# Nanobody substitutions against a MazG-like domain

The target is an NTP pyrophosphohydrolase MazG-like domain-containing protein from the Terrabacteria group: MGKADELAFPNAMRTIQDFQAFHRWLDEKNSFNTDIFLNMTLLSGEVGEVAQVLKKVHWLTESERTSGEPAIPIEEALAQNRENLGQELADCLAYIFKLANYTGVDLQEAYLQKMETNMHRTWKVSKQEDEPAK

The starting nanobody, numbered sequentially along its chain: QVQLQESGGGLVQAGGSLRLSCAASGNKYDLFLMGWYRQAPGKEREFVAAIVEGGSTNYADSVKGRFTISRDNAKNTVYLQMNSLKPEDTAVYYCASGLGEYWGQGTQVTVSS

The two are predicted to dock like this:
């Protein structure tokens, strides 16, 4: 009945809308700098950290490594780095939620509308003006 | 600061129903996550249910299917509808907000066999 039950409060959050609300609360508690250009720069830094983890994964899978150690399968390389990758991806998400808050975007609505569009997208090679979204 | 006031507790027979209310005041951001805990005599306080301002909920396994948490954001009030009550549900029920930073004084619920 101890700390595990108290941690159930955080587990009530399920949706993008809930996470945006959490970040509004956190910003109020901490009076964080809400400058959108600064926060975009900080997000870019976190994307760079994701890239560094994936670069390490790639290096582990090369057939001939500088250290002389044998290459490992990509699945194993990812497993060795999954915790770090998860942490860096979570940092990216945090800044995306914060930026959505600071710019007045309902990110849940925006994401669902965009994904509905993508689900109905048709690739058409013969039409230059209708190139598919990447 | 946040202030929380519970109401609706009382004595009820096993199998019966009871609805708890928690009226809240204070900084609206501190109320984004609200919930209920309970403490039976001689036991540690345990989680019952929580609700986020957007409506997402979470329940302790012991109350799933019997208890329903809801909220009225315009009134800053959270409700706990308790159905199919058992003697094991007897406890002082506490309203909480934030990540457990703010607590009410509690309301007694007694379920007789």
């Amino acid at each position: 009945m101890g700390k595990a039950d108290e941690l159930a409060f955080p587990n009530a959050m399920r949706t993008i809308q809930d996470f945006q609300a959490f970040h509004r609360w956190l910003d109020e508690k901490n009076s964080f700098n809400t400058d959108i250009f600064l926060n975009m720069t900080l997000l870019s830094g976190e994307v760079g950290e994701v890239a560094q983890v994936l670069k390490k994964v790639h290096w582990l899978t090369e057939s001939e490594r500088t250290s002389g150690e044998p290459a490992i399968p990509i699945e194993e390389a990812l497993a060795q780095n999954r915790e770090n990758l998860g942490q860096e991806l979570a940092d990216c998400l945090a800044y995306i939620f914060k930026l959505a808050n600071y710019t007045g975007v309902d990110l849940q609505e925006a994401y669902l509308q965009k994904m509905e569009t993508n689900m109905h997208r048709t690739w058409k090679v013969s039409k230059q003006e209708d190139e598919p979204a990447k | 600061q946040v202030q929380l006031q519970e109401s609706g507790g009382g004595l009820v027979q096993a199998g019966g129903s009871l609805r708890l209310s928690c009226a809240a005041s204070g900084n609206k951001y501190d109320l984004f996550l609200m919930g209920w805990y309970r403490q039976a005599p001689g036991k540690e306080r345990e989680f019952v249910a929580a609700i986020v301002e957007g409506g997402s909920t979470n329940y302790a396994d012991s109350v799933k299917g019997r208890f329903t948490i809801s909220r009225d954001n315009a009134k800053n009030t959270v409700y706990l509808q308790m159905n199919s009550l058992k003697p094991e549900d007897t406890a002082v029920y506490y309203c909480a907000s934030g990540l457990g930073e703010y607590w009410g004084q509690g309301t007694q619920v007694t379920v007789s066999s």

All structures and binding outcomes here are computed predictions, not measurements.

## Mutant 1

Q: What follows from changing the binder's CDR2, E to Y at position 53 and S to I at position 56?

A: Predicted affinity decreases. Originally, E53 forms a salt bridge with target R24, and S56 hydrogen-bonds to target D18. Neither replacement can reproduce its predecessor's bond, a possible explanation, though the mutant's placement is uncertain. The starting design stays.

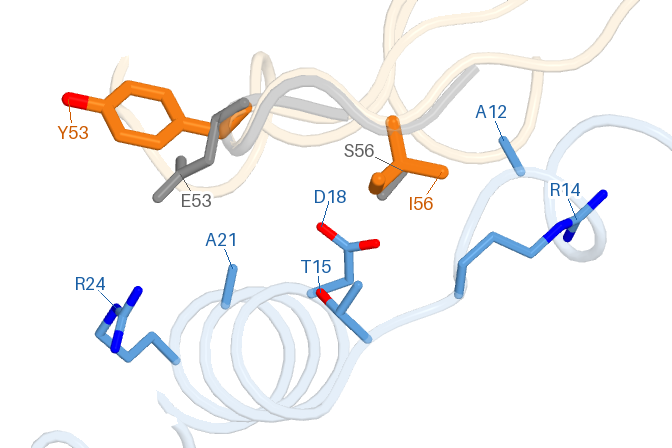
Positions 53 and 56, overlaid on the earlier pose near target R14, D18 and R24, with old side chains gray, new ones orange and target residues blue. The close-ups each come from a single predicted structure, whose polar contacts are dashed; the description keeps to bonds found in a majority of the models.

## Mutant 2

Q: What about D to H at position 30, F to W at 32, N to V at 58 and A to W at 96?

A: This mutant scores below the start and is dropped. In CDR1, D30 normally pairs with target K29, while F32 rests against target A21, F22 and W25. Lost charge or added bulk could matter, but no reliable pose emerges.

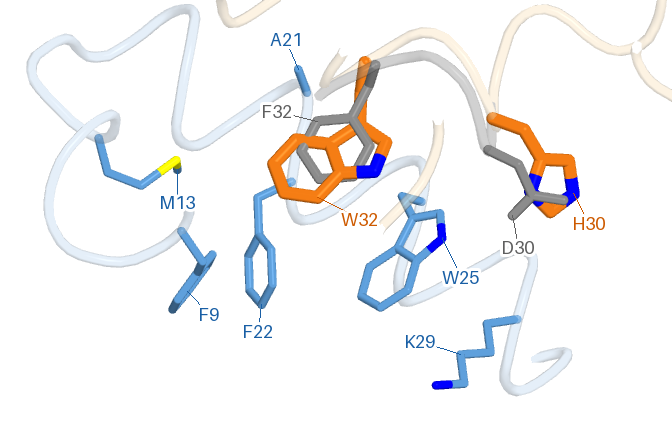
Substitutions at positions 30 and 32, with target F22, W25 and K29.

## Mutant 3

Q: How does V to T at position 52, in CDR2, fare?

A: It is predicted to strengthen binding. Threonine, similar in shape to valine, preserves the packing against target A12, M13 and D18, and its hydroxyl adds a hydrogen bond to D18. That bond probably explains the gain. This becomes the best design so far.

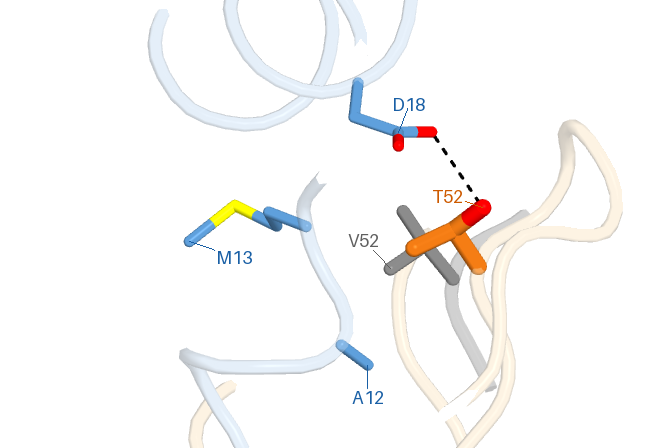
V to T at position 52, beside target A12, M13 and D18.

## Mutant 4

Q: What does N to D at position 58, also in CDR2, do?

A: It is predicted to be neutral and is not adopted. Aspartate still sits against target N11 and A12 but cannot donate asparagine's hydrogen bond to the target's A8 backbone, which therefore seems dispensable.

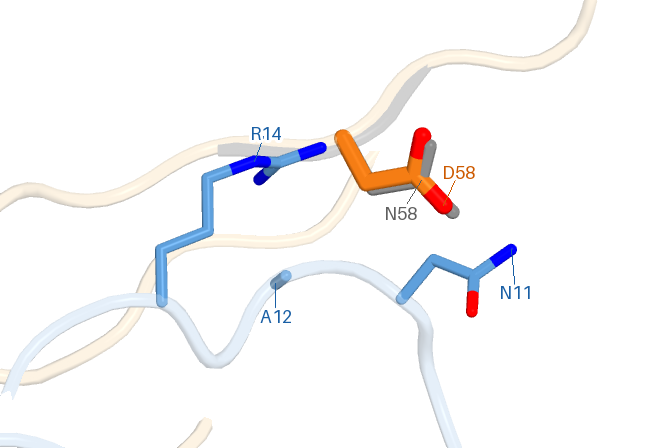
N to D at position 58 near target N11, A12 and R14, with the old binder overlaid on the new pose.

## Mutant 5

Q: What happens with Y to W at position 29, in CDR1?

A: Predicted affinity decreases, so tyrosine stays. Y29 lies against target R24, W25 and E28. The larger indole may fit poorly there, but its contacts cannot be modelled reliably.

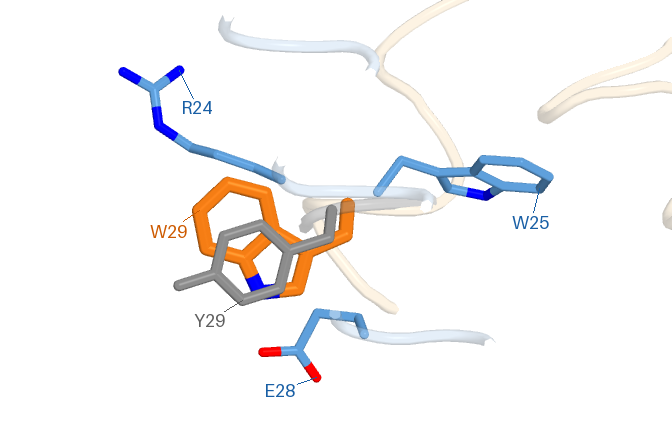
Y to W at position 29, with target R24, W25 and E28.

## Mutant 6

Q: And G to I at position 35 with S to R at position 97?

A: The pair is predicted to weaken binding greatly and is discarded. Both small original residues graze target F9. Larger ones might crowd that ring, although no dependable pose confirms this.

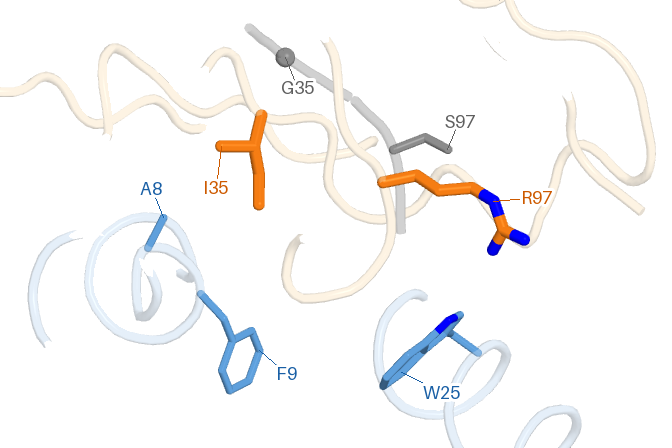
Substitutions at positions 35 and 97, with target A8, F9 and W25.

## Mutant 7

Q: What comes of N to L at position 27, T to R at 52, T to N at 57 and S to P at 97?

A: The mutant scores far below the best design so far and is set aside. Arginine removes the hydroxyl that bonds to target D18, and proline may distort CDR3. With the pose unresolved, neither can be singled out.

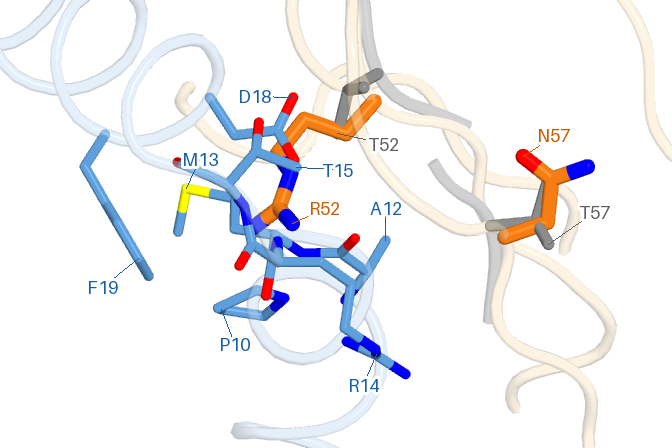
Substitutions at positions 52 and 57, overlaid on the earlier pose near target A12, R14 and D18.

## Mutant 8

Q: How about L to I at position 33, G to S at 54, N to D at 58 and L to F at 99?

A: Together they are predicted to boost binding, giving a new best design so far. In CDR3, L99 packed only against target W25; F99 also reaches target L7, M13 and F22 and makes a backbone hydrogen bond with A8. Binder S54 adds a hydrogen bond to target D18, while I33 retains contact with target F9. Since D58 alone was neutral, the gain plausibly comes from the others.

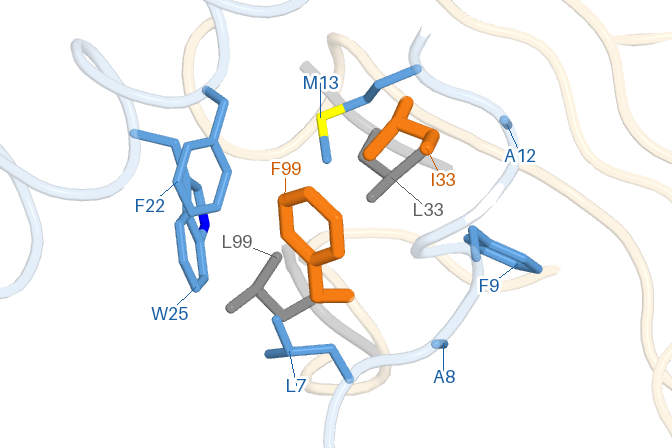
Substitutions at positions 33 and 99, with target L7, F9, M13, F22 and W25.

## Mutant 9

Q: What is the effect of D to N at position 30 and A to V at position 96?

A: Predicted affinity is essentially unchanged, and mutant 8 stays. N30 keeps the hydrogen bond to target W25 but loses the salt bridge to K29. V96, like alanine, touches target F9. Either the bridge matters little or valine compensates.

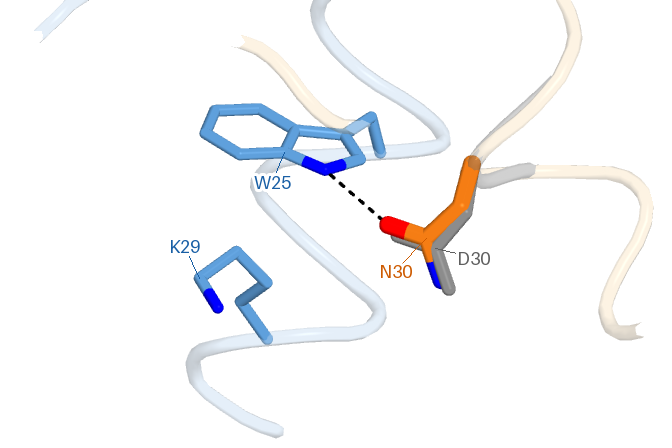
D to N at position 30, beside target W25 and K29.

## Mutant 10

Q: What results from F to L at position 32 and I to V at position 33?

A: This CDR1 pair is predicted to be strongly deleterious and is rejected. F32 spans target M13, A21, F22 and W25, whereas leucine reaches only A21. V33 still meets target F9, so the missing aromatic ring is the likelier cause.

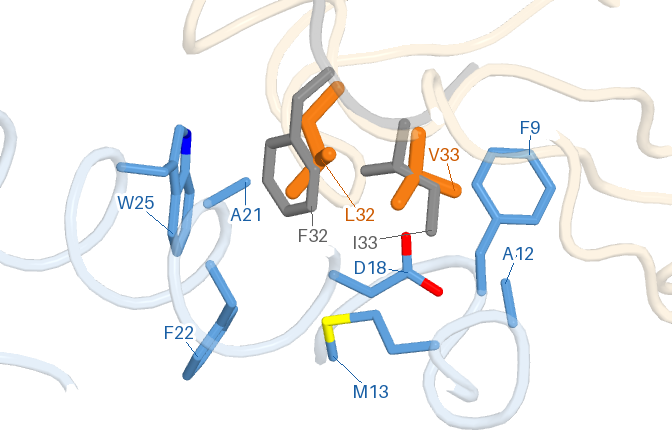
Substitutions at positions 32 and 33, with target F9, A21, F22 and W25.

## Mutant 11

Q: How does M to Y at position 34, in CDR1, compare?

A: It scores below mutant 8, so methionine remains. M34 only brushes target F9, and tyrosine makes no consistent contact. Yet binder I33, Y37 and F47 all lose their packing against F9, suggesting an indirect disturbance of that pocket.

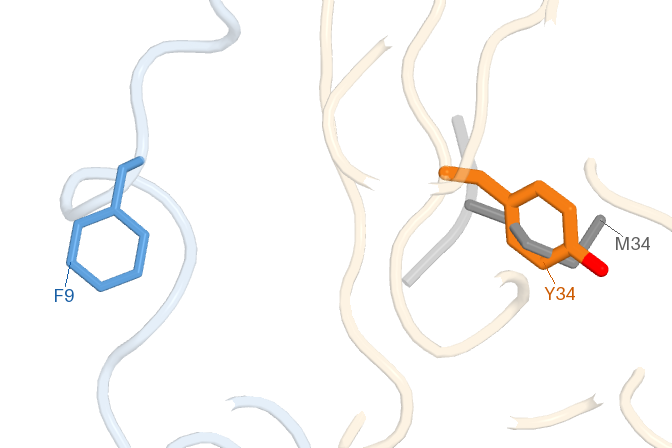
M to Y at position 34, with target F9.

## Mutant 12

Q: What about G to W at position 35 and S to H at position 54?

A: They are predicted to diminish binding and are not kept. W35 reaches target L7 and P10, but binder I33, Y37 and F47 lose target F9, perhaps displaced by the indole. H54 still touches target Q17 but lacks serine's hydrogen bond to D18.

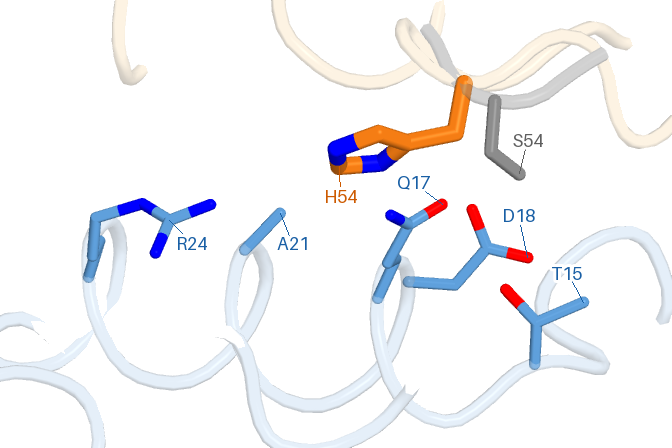
S to H at position 54, near target T15, Q17 and D18.

## Mutant 13

Q: What follows from M to F at position 34, T to A at 52, A to L at 96 and F to H at 99?

A: Predicted affinity decreases, leaving mutant 8 in place. H99 keeps phenylalanine's packing partners, and L96 still meets target F9. However, A52 and S56 make no hydrogen bond to target D18, losses that may outweigh a new one from S54's backbone.

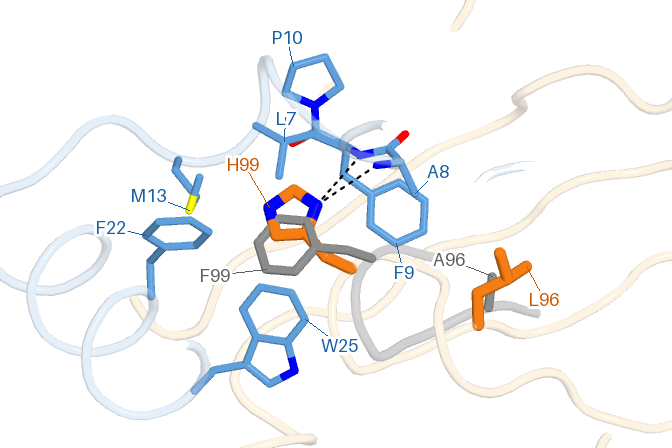
Substitutions at positions 96 and 99, with target A8, F9, F22 and W25.

## Mutant 14

Q: And M to F at position 34 with G to K at position 98?

A: The pair is predicted to weaken binding sharply and is dropped. K98 gains packing against target W25, but binder E101 loses its salt bridge to target K29, and binder F47 loses target F9. Lysine may compete for E101, or F34 may disturb the pocket.

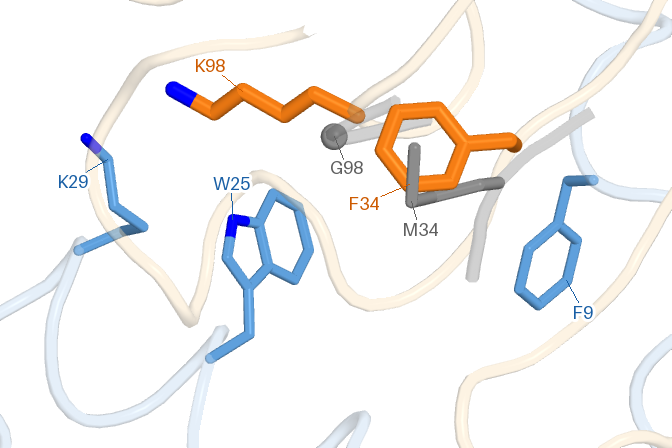
Substitutions at positions 34 and 98, with target F9, W25 and K29.

## Mutant 15

Q: What do A to I at position 96 and F to M at position 99, both in CDR3, do?

A: They are predicted to be beneficial and are kept. I96 offers target F9 more hydrophobic surface, and framework Y37 gains a hydrogen bond to the target's A8 backbone. M99 retains target L7, W25 and the A8 backbone bond but gives up M13 and F22, so the contacts only partly explain the gain.

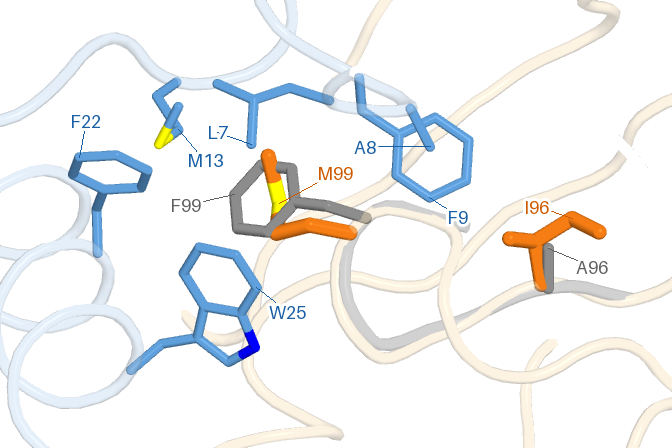
Substitutions at positions 96 and 99, with target L7, A8, F9 and W25.

## What the target wants

Mutant 15 is the overall best and, with a confidently modelled interface, scores far above the start: QVQLQESGGGLVQAGGSLRLSCAASGNKYDLFIMGWYRQAPGKEREFVAAITESGSTDYADSVKGRFTISRDNAKNTVYLQMNSLKPEDTAVYYCISGMGEYWGQGTQVTVSS

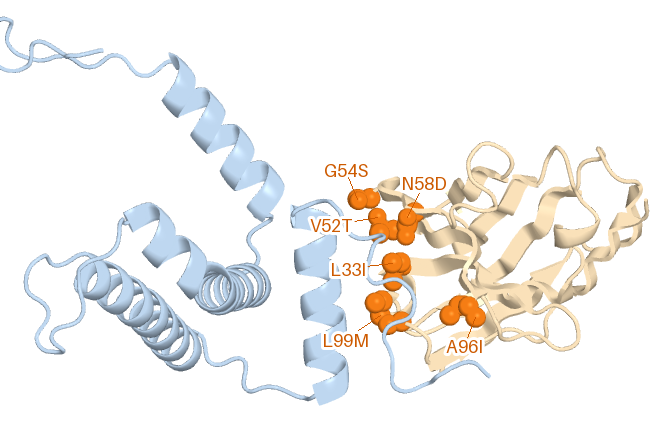
The final complex, target pale blue and binder pale orange, with side chains that differ from the start as orange spheres.

The predictions favor enclosing target F9 with hydrophobic binder residues: I33, Y37, F47, A50 and I96. Around target D18 they favor small hydroxyl side chains at binder positions 52, 54 and 56, with T52 the only gain isolated by a single substitution. The target's A21–K29 helix suits aromatic Y29 and F32, plus a hydrophobic residue such as methionine at 99. Acidic D30 and E101 complement target K29, although D30's charge may be optional.

The predictions argue against aromatics at binder position 34, tryptophan at 29 and, judging from combined substitutions only, bulk at 35, 97 or 98 and shrinking F32. New contacts do not appear to pay when the packing around target F9 is lost.